# A minibinder on the helix and strand of an Hcp1 family protein

The surface this binder covers is a helix and a neighbouring β-strand, with their flanking loops, on a bacterial Hcp1 family type VI secretion system effector. All structures and binding effects described here are computed, and would take experiments to confirm.

Target sequence: MAIDMFLKVDGVTGESKDSNHTGWTDITSFSWGASQPGNMSVGGGGGAGKVNFNDLHVNALIDKSTTAILKHNASGKHLTKVELSICKAGGQQVEYARITLEDVLVTTVQFTGADNGDTVGVTYAFQASKVKQQYWEQTASGGKGAESSTGWNIKENREA

Starting binder, 92 residues: SIHSFNPSEMGPDFRAALVDALDARDAGELTLSHLERVKRQLFRENSDLQAGMRFLAALRSMIASSFAPESRAQLPDLDRVTEEYRREREAQ

The predicted pose of the binder on its target:
């Protein structure tokens, strides 16, 4: 399955030419996840530890958004919102997942490139106070169906 | 990786120099002096030649790509700054 991925950084314009994501940043890959230490043998009903979300890591080619993202990384000033849209590629592009981060620190801007290449790759990593993940089922006609969503306020360690 | 460069792992002097240069870039006021300051702090705080050269190449690309084509001839000579960095690092 081919997928298209796009990053939107609030207040920042990228170079994506995708008709549904004009001005976003094209993303080649991402990595994101959460883990929670658990101890179900603890009396009183079993408590979970604080949820740990790994930073959202995305890989891209340098574009005009990179300067603004780098400045936030260097200054430590937070971004209001960062969104990763994950779409099924094809004639009818359909978003089937979205990760939304709020109150976001840019923790990594890592440059990569081949010595003999013209293309400069970049990895961005984002850590957030609040996260939201959405998923949409695919309808029989290939459109966007029922939504499932989960949100977490990491700073307050509670469902949001 | 040893070849990676993350500005947030650099000290406050480098980060301040970088923010000042990028702010000046955004304001259309970027000068060679801004870039020399970034290079100087990069030299002081980063000993990996390849990482430093890769960062300066990325900076060159970012700065150039943010200008309209007709304005690019007015950019400070980052190629000179990059070559100075390489020569100074190799002399050490």
């Amino acid at each position: 399955m081919a997928i298209d991925m796009f990053l939107k950084v609030d207040g920042v314009t990228g170079e994506s030419k995708d008709s549904n994501h004009t001005g976003w940043t094209d993303i080649t890959s991402f990595s994101w996840g959460a883990s929670q230490p658990g101890n179900m043998s603890v009396g009183g009903g079993g408590g979970a530890g604080k949820v740990n979300f790994n930073d959202l890591h995305v890989n891209a080619l340098i574009d005009k958004s990179t300067t603004a993202i780098l400045k936030h990384n260097a200054s430590g000033k937070h971004l209001t919102k960062v969104e990763l849209s994950i779409c099924k590629a094809g004639g009818q592009q359909v978003e089937y997942a979205r990760i939304t981060l709020e109150d976001v620190l840019v923790t990594t801007v890592q440059f990569t490139g081949a010595d003999n290449g013209d293309t400069v790759g970049v990895t961005y990593a984002f850590q957030a106070s609040k996260v939201k993940q959405q998923y949409w089922e695919q309808t029989a006609s290939g459109g966007k169906g029922a939504e499932s969503s989960t949100g977490w306020n990491i700073k307050e360690n509670r469902e949001a | 990786s040893i070849h990676s460069f993350n500005p947030s792992e650099m000290g406050p002097d480098f980060r301040a120099a970088l923010v000042d240069a990028l702010d000046a870039r955004d304001a259309g006021e970027l000068t060679l002096s801004h870039l020399e300051r970034v290079k100087r702090q990069l030299f002081r705080e980063n000993s990996d030649l390849q990482a430093g050269m890769r960062f300066l190449a990325a900076l060159r690309s970012m700065i150039a790509s943010s200008f309209a084509p007709e304005s690019r001839a007015q950019l400070p000579d980052l190629d000179r700054v990059t070559e100075e960095y390489r020569r100074e690092r190799e002399a050490q």

The target's helix presents T67, L70 and K71, mainly to binder helix 1. Its strand presents Q110 to the binder's N-terminal strand and F111 to binder helix 3. Each round changes the binder, starting from the best design so far, the incumbent.

## Helix 1 against the target helix

Round 1 makes L18V, shortening a leucine that rests on target L70. Introduced into the incumbent, L18V produces a predicted loss in binding and is dropped. The variant cannot be placed on the target with confidence, so there are no new contacts to explain the loss.

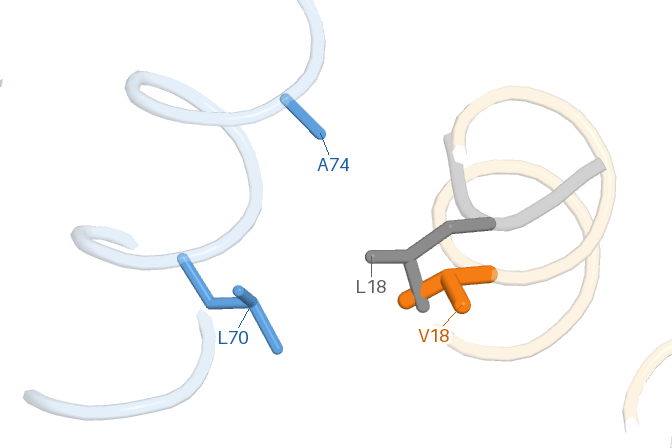
L18V beside target L70 and A74, with the old side chain gray, the new one orange and the target's residues blue. Dashes in these pictures mark polar contacts in a single prediction; the text counts only contacts that most of the models share.

Round 2 makes D23E, lengthening an aspartate that forms a salt bridge with target K71. This variant is predicted to be a weaker binder than the incumbent, and again its pose is uncertain. Since the charge is unchanged, the extra reach or flexibility may be the cost. D23 stays.

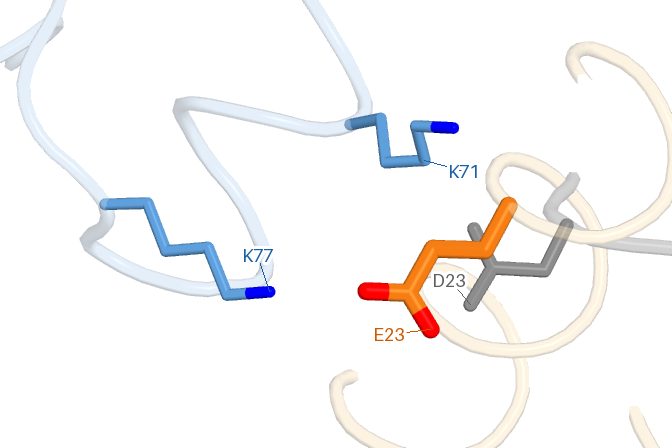
D23E, laid onto the earlier design's pose, with target K71 and K77.

## Around the target helix

Round 3 combines S65L+T82V, in helices 3 and 4, where neither original residue keeps a steady contact with the target. Once the pair is made, the modelled interaction is strengthened, and this becomes the incumbent. L65 lies against target I62, and binder S8 gains contacts with target N73, while V82 remains uninvolved. The new hydrophobic packing at 65 is the likelier cause, though the two changes are not separated.

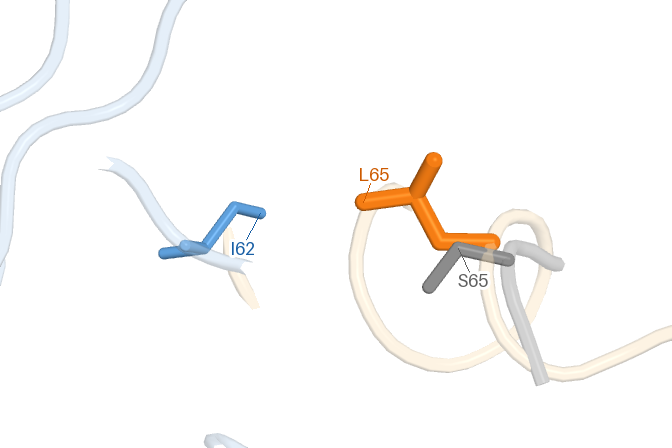
S65L with target I62.

Round 4 makes I2V+L22S. I2 has no lasting partner, whereas L22 lies across target T67, L70 and K71. Predicted affinity is far lower than the incumbent's, and the pair is discarded. No reliable pose emerges. Replacing a well-packed leucine with a small polar residue probably removes an anchor, but I2V could contribute.

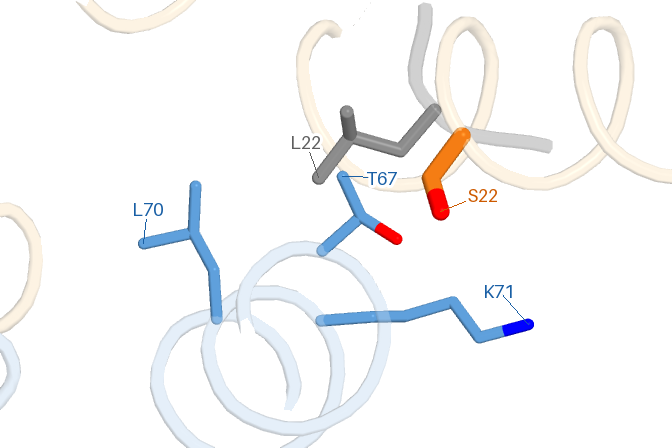
L22S with target T67, L70 and K71.

## Along the target strand

Round 5 makes N6Y, at a loop asparagine that hydrogen-bonds to the backbone of target T107 and touches T108. Computed affinity is greatly diminished, so N6 stays. The tyrosine contacts target T108 and Q110 and hydrogen-bonds to the latter, but the T107 bond is gone, as is the one from the backbone of binder S8 to target N73. The bulky ring may unsettle the loop by more than its contacts repay.

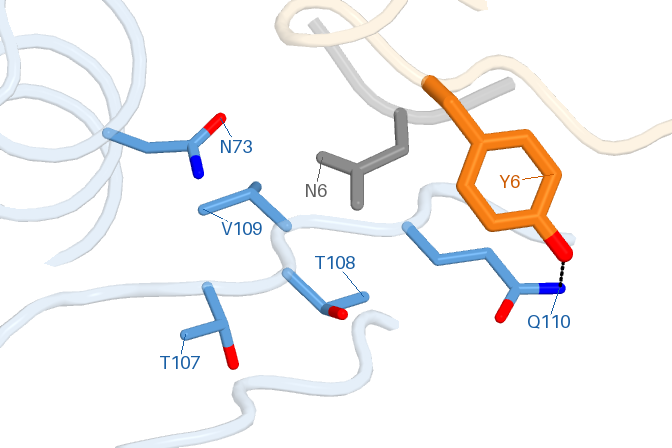
N6Y with target N73 and T107 through Q110.

Round 6 makes R54V in helix 3. The arginine, paired with target D115 in the starting model, only grazes F111 in the incumbent. The change produces a large gain in predicted binding and is carried forward.

Valine settles against target F111, T112 and G113, and the pose shifts. Binder S1 and H3 now make backbone-to-backbone hydrogen bonds with target D115 and G113, respectively, and binder I2 meets target A114. In exchange, binder S8 and R15 give up some contacts with target N73 and A74. A compact hydrophobic group plausibly fits the surface that glycine leaves open, letting the binder's N-terminus pair with the target strand.

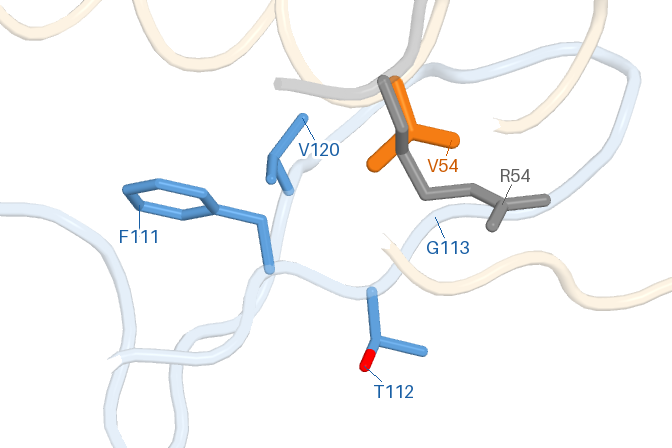
R54V with target F111, T112, G113 and V120.

## Target L70 and the loop before the helix

Round 7 makes L18S, at the leucine that still contacts target L70. As a variant of the incumbent, L18S is predicted to bind about equally well, and it is not adopted. Serine finds no steady partner, and binder L22 loses its hold on target L70 and K71. The contacts do not explain why this is tolerated when L18V was not; perhaps the new strand pairing makes position 18 matter less.

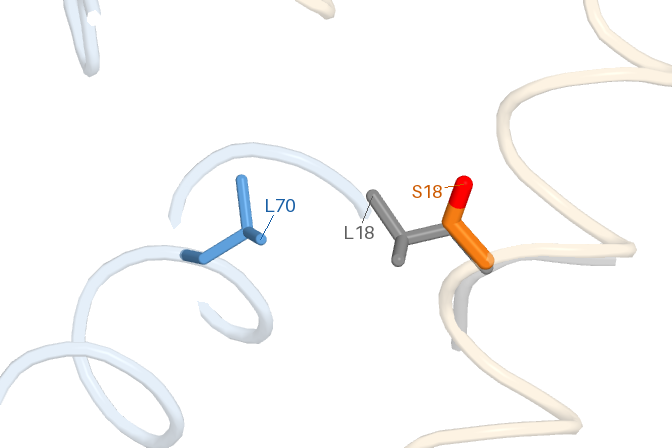
L18S with target L70.

Round 8 makes L65K, where leucine now sits against target I62 and D63. With this change, the modelled interaction is essentially preserved, and L65 stays. Lysine leaves I62 to lie along target E15, D63 and K64, forming a salt bridge with E15. The ion pair may roughly offset the lost hydrophobic contact.

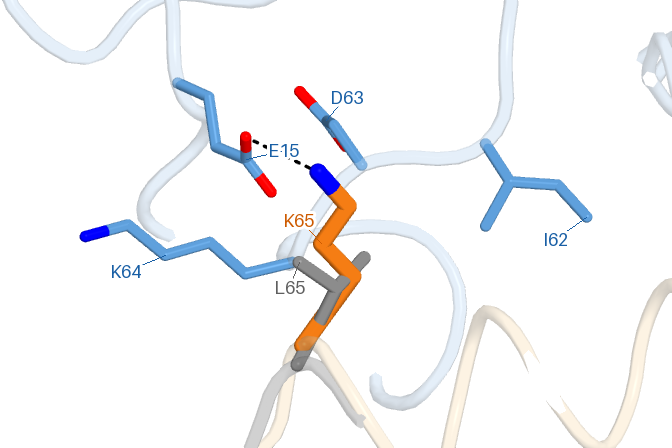
L65K with target E15, I62, D63 and K64.

Round 9 tries L65I, replacing the same leucine over target I62 and D63 with its β-branched isomer. Predicted affinity is similar, and the incumbent stands. Isoleucine touches target D63 and K64. Leucine, lysine and isoleucine all offer aliphatic carbon to this loop, which seems to accept it in several arrangements.

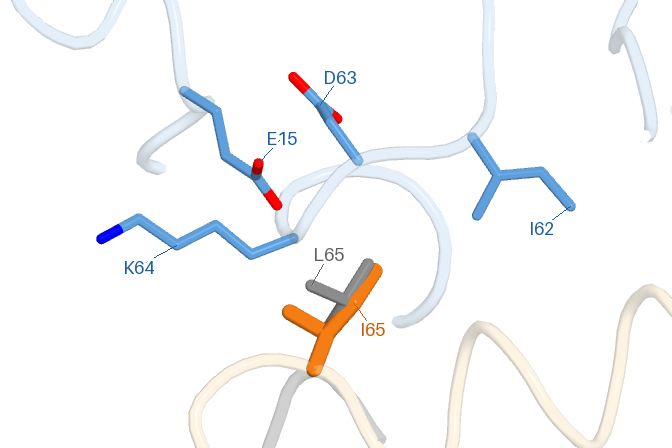
L65I with target E15, I62, D63 and K64.

## The surface from target Q110 to G113

Round 10 combines L18V+V54A, trimming the side chains that meet target L70 and target F111 through G113, respectively. Computed affinity falls far below the incumbent's, and both changes are dropped. V18 still reaches L70, but A54 has no stable contact, and binder I2 and S61 come away from target A114 and I62. That points toward position 54, although L18V was costly in an earlier background and may share the blame.

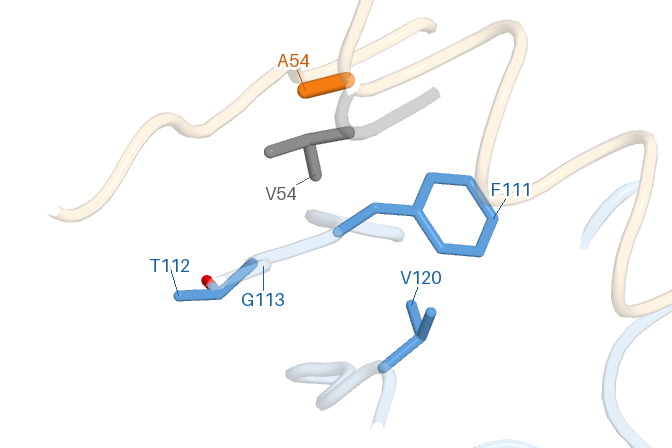
V54A, from L18V+V54A, with target F111, T112, G113 and V120.

Round 11 makes N6L, at an asparagine that in the current pose simply leans on target Q110. Introduced into the incumbent, it produces no net change in predicted binding and is not kept. Leucine maintains the Q110 contact, while binder S8 loses its hydrogen bond to target N73. The contrast with N6Y may reflect leucine's smaller size, or there no longer being a T107 bond to lose.

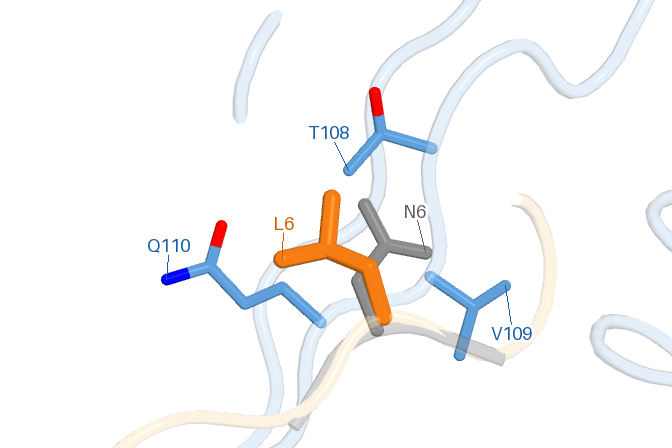
N6L with target T108, V109 and Q110.

Round 12 makes D23N+V54A, neutralizing a salt-bridge partner of target K71 and shortening the valine on target F111 through G113. The variant is predicted to be a much weaker binder and is set aside. N23 still hydrogen-bonds to K71, but A54 disengages, and binder I2 and S61 lose the same packing as in round 10, despite some new N-terminal contacts. The recurrence implicates V54A, though the lost charge may add to the cost.

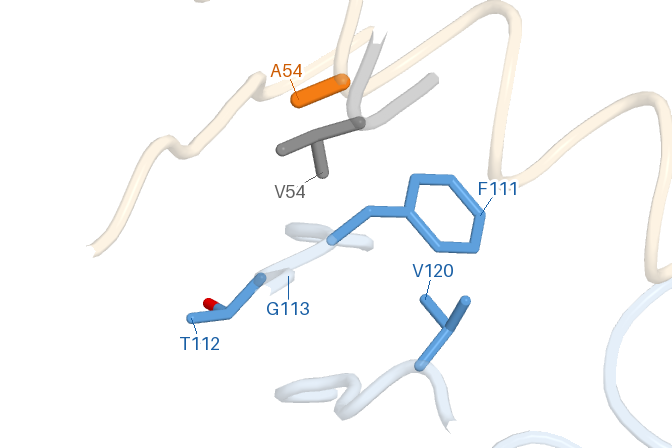
V54A, from D23N+V54A, with target F111, T112, G113 and V120.

Round 13 makes V54S alone, putting a small polar residue where valine covers target F111 through G113. Once it is made, the modelled interaction is severely undermined, so V54 stays. Serine only brushes G113, and binder I2 again leaves target A114. With arginine and serine both far behind, and the alanine variants consistent with them, the site appears to need a nonpolar group of about valine's size.

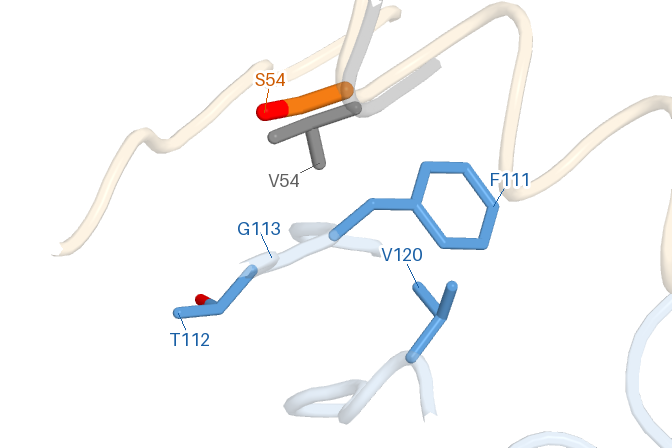
V54S with target F111, T112, G113 and V120.

## Between the target helix and strand

Round 14 makes R25L+M62V. R25 skims target T67, while M62 nestles among target T66, L70 and F111. Predicted affinity is close to the incumbent's, and neither change is retained. L25 is just as marginal, and V62 contacts target T66 and T67. Binder V19 picks up target A74 and S75 as binder L22 releases T67, so small adjustments of helix 1 may compensate for the shorter side chain at 62.

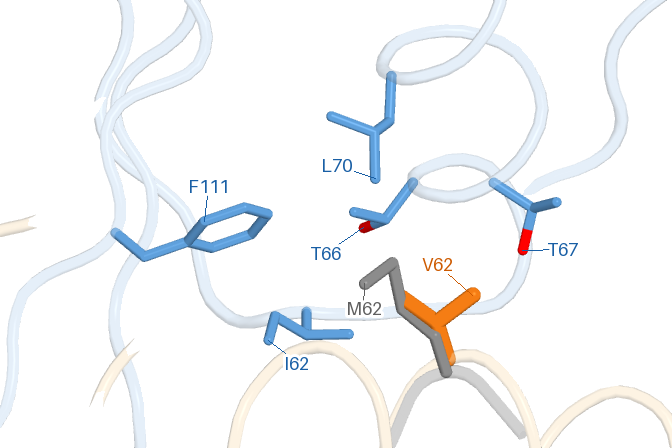
M62V with target I62, T66, T67, L70 and F111.

Round 15 makes A58F, enlarging an alanine that faces target F111. Computed affinity is sharply diminished, and A58 stays. The ring reaches target I62, T66, L70 and F111, but binder M62 moves from T66 and L70 to I62, and binder S61 loses I62. The phenylalanine probably wins its contacts by crowding neighbours out of space they already fill.

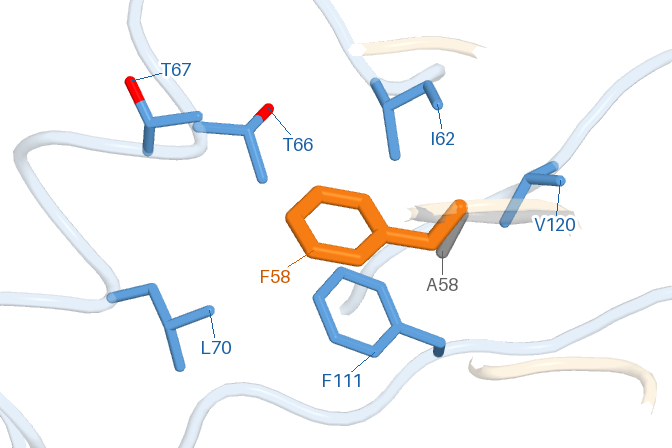
A58F with target I62, T66, T67, L70, F111 and V120.

## The loop after helix 3 and the N-terminal strand

Round 16 makes F67D, at a binder loop phenylalanine lying against target K64. Introduced into the incumbent, it produces a predicted gain in binding and is carried forward. Aspartate forms a salt bridge with K64. A complementary charge likely suits this lysine better than an aromatic ring does.

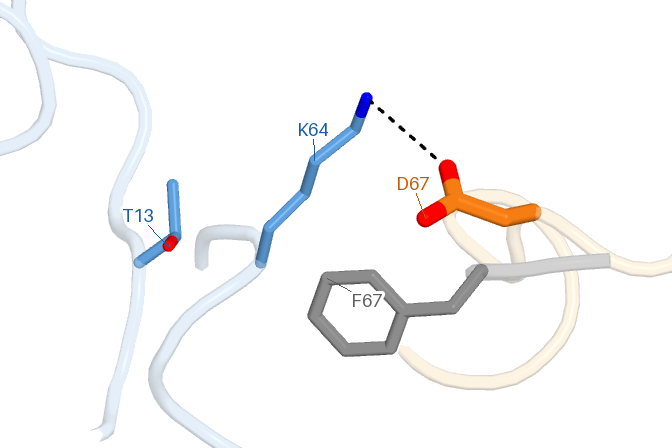
F67D with target T13 and K64.

Round 17 makes F5Y, at a strand residue whose backbone hydrogen-bonds to that of target F111. The variant is expected to bind about as well as the incumbent, and F5 stays. The backbone bond persists; binder S8 gains a hydrogen bond to the backbone of target V109, and binder P7 slips off target L70. A main-chain interaction is presumably little affected by an added ring hydroxyl.

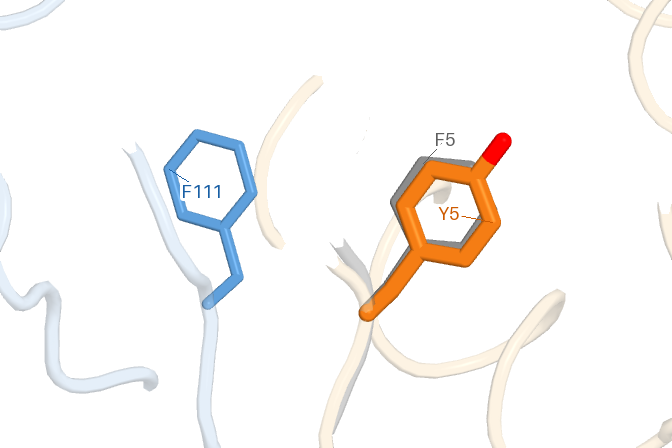
F5Y with target F111.

## The whole interface

The best design carries R54V+S65L+F67D+T82V. It is predicted to bind far better than the start, and its interface is modelled with confidence.

Final sequence: SIHSFNPSEMGPDFRAALVDALDARDAGELTLSHLERVKRQLFRENSDLQAGMVFLAALRSMIALSDAPESRAQLPDLDRVVEEYRREREAQ

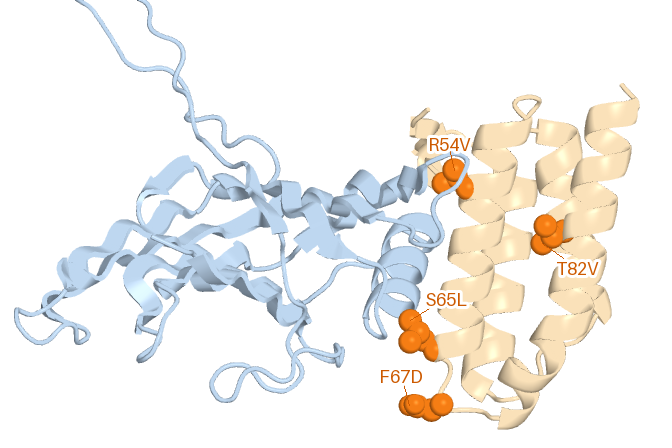
The final complex, with the target pale blue, the binder pale orange and the side chains that differ from the start as orange spheres.

The predictions favor a binder whose N-terminal backbone, at positions 1, 3 and 5, pairs with target D115, G113 and F111. The clearest side-chain preference is a compact hydrophobic residue at binder position 54, with valine the best tried, alongside a small residue at 58. Against the target helix, they favor keeping leucine at 22, a nonpolar residue at 62, and aspartate at 23, which shares target K71 with binder D26. Toward the target loop, they favor an aliphatic stretch at binder position 65 and an acid at 67 facing target K64.

Binder positions 5, 18 and 65 allow some latitude in the final pose. The changes to avoid are a long charged or very small residue at 54, an aromatic ring at 58 and, judging from the earlier pose, tyrosine at 6, valine at 18, glutamate at 23 and probably serine at 22.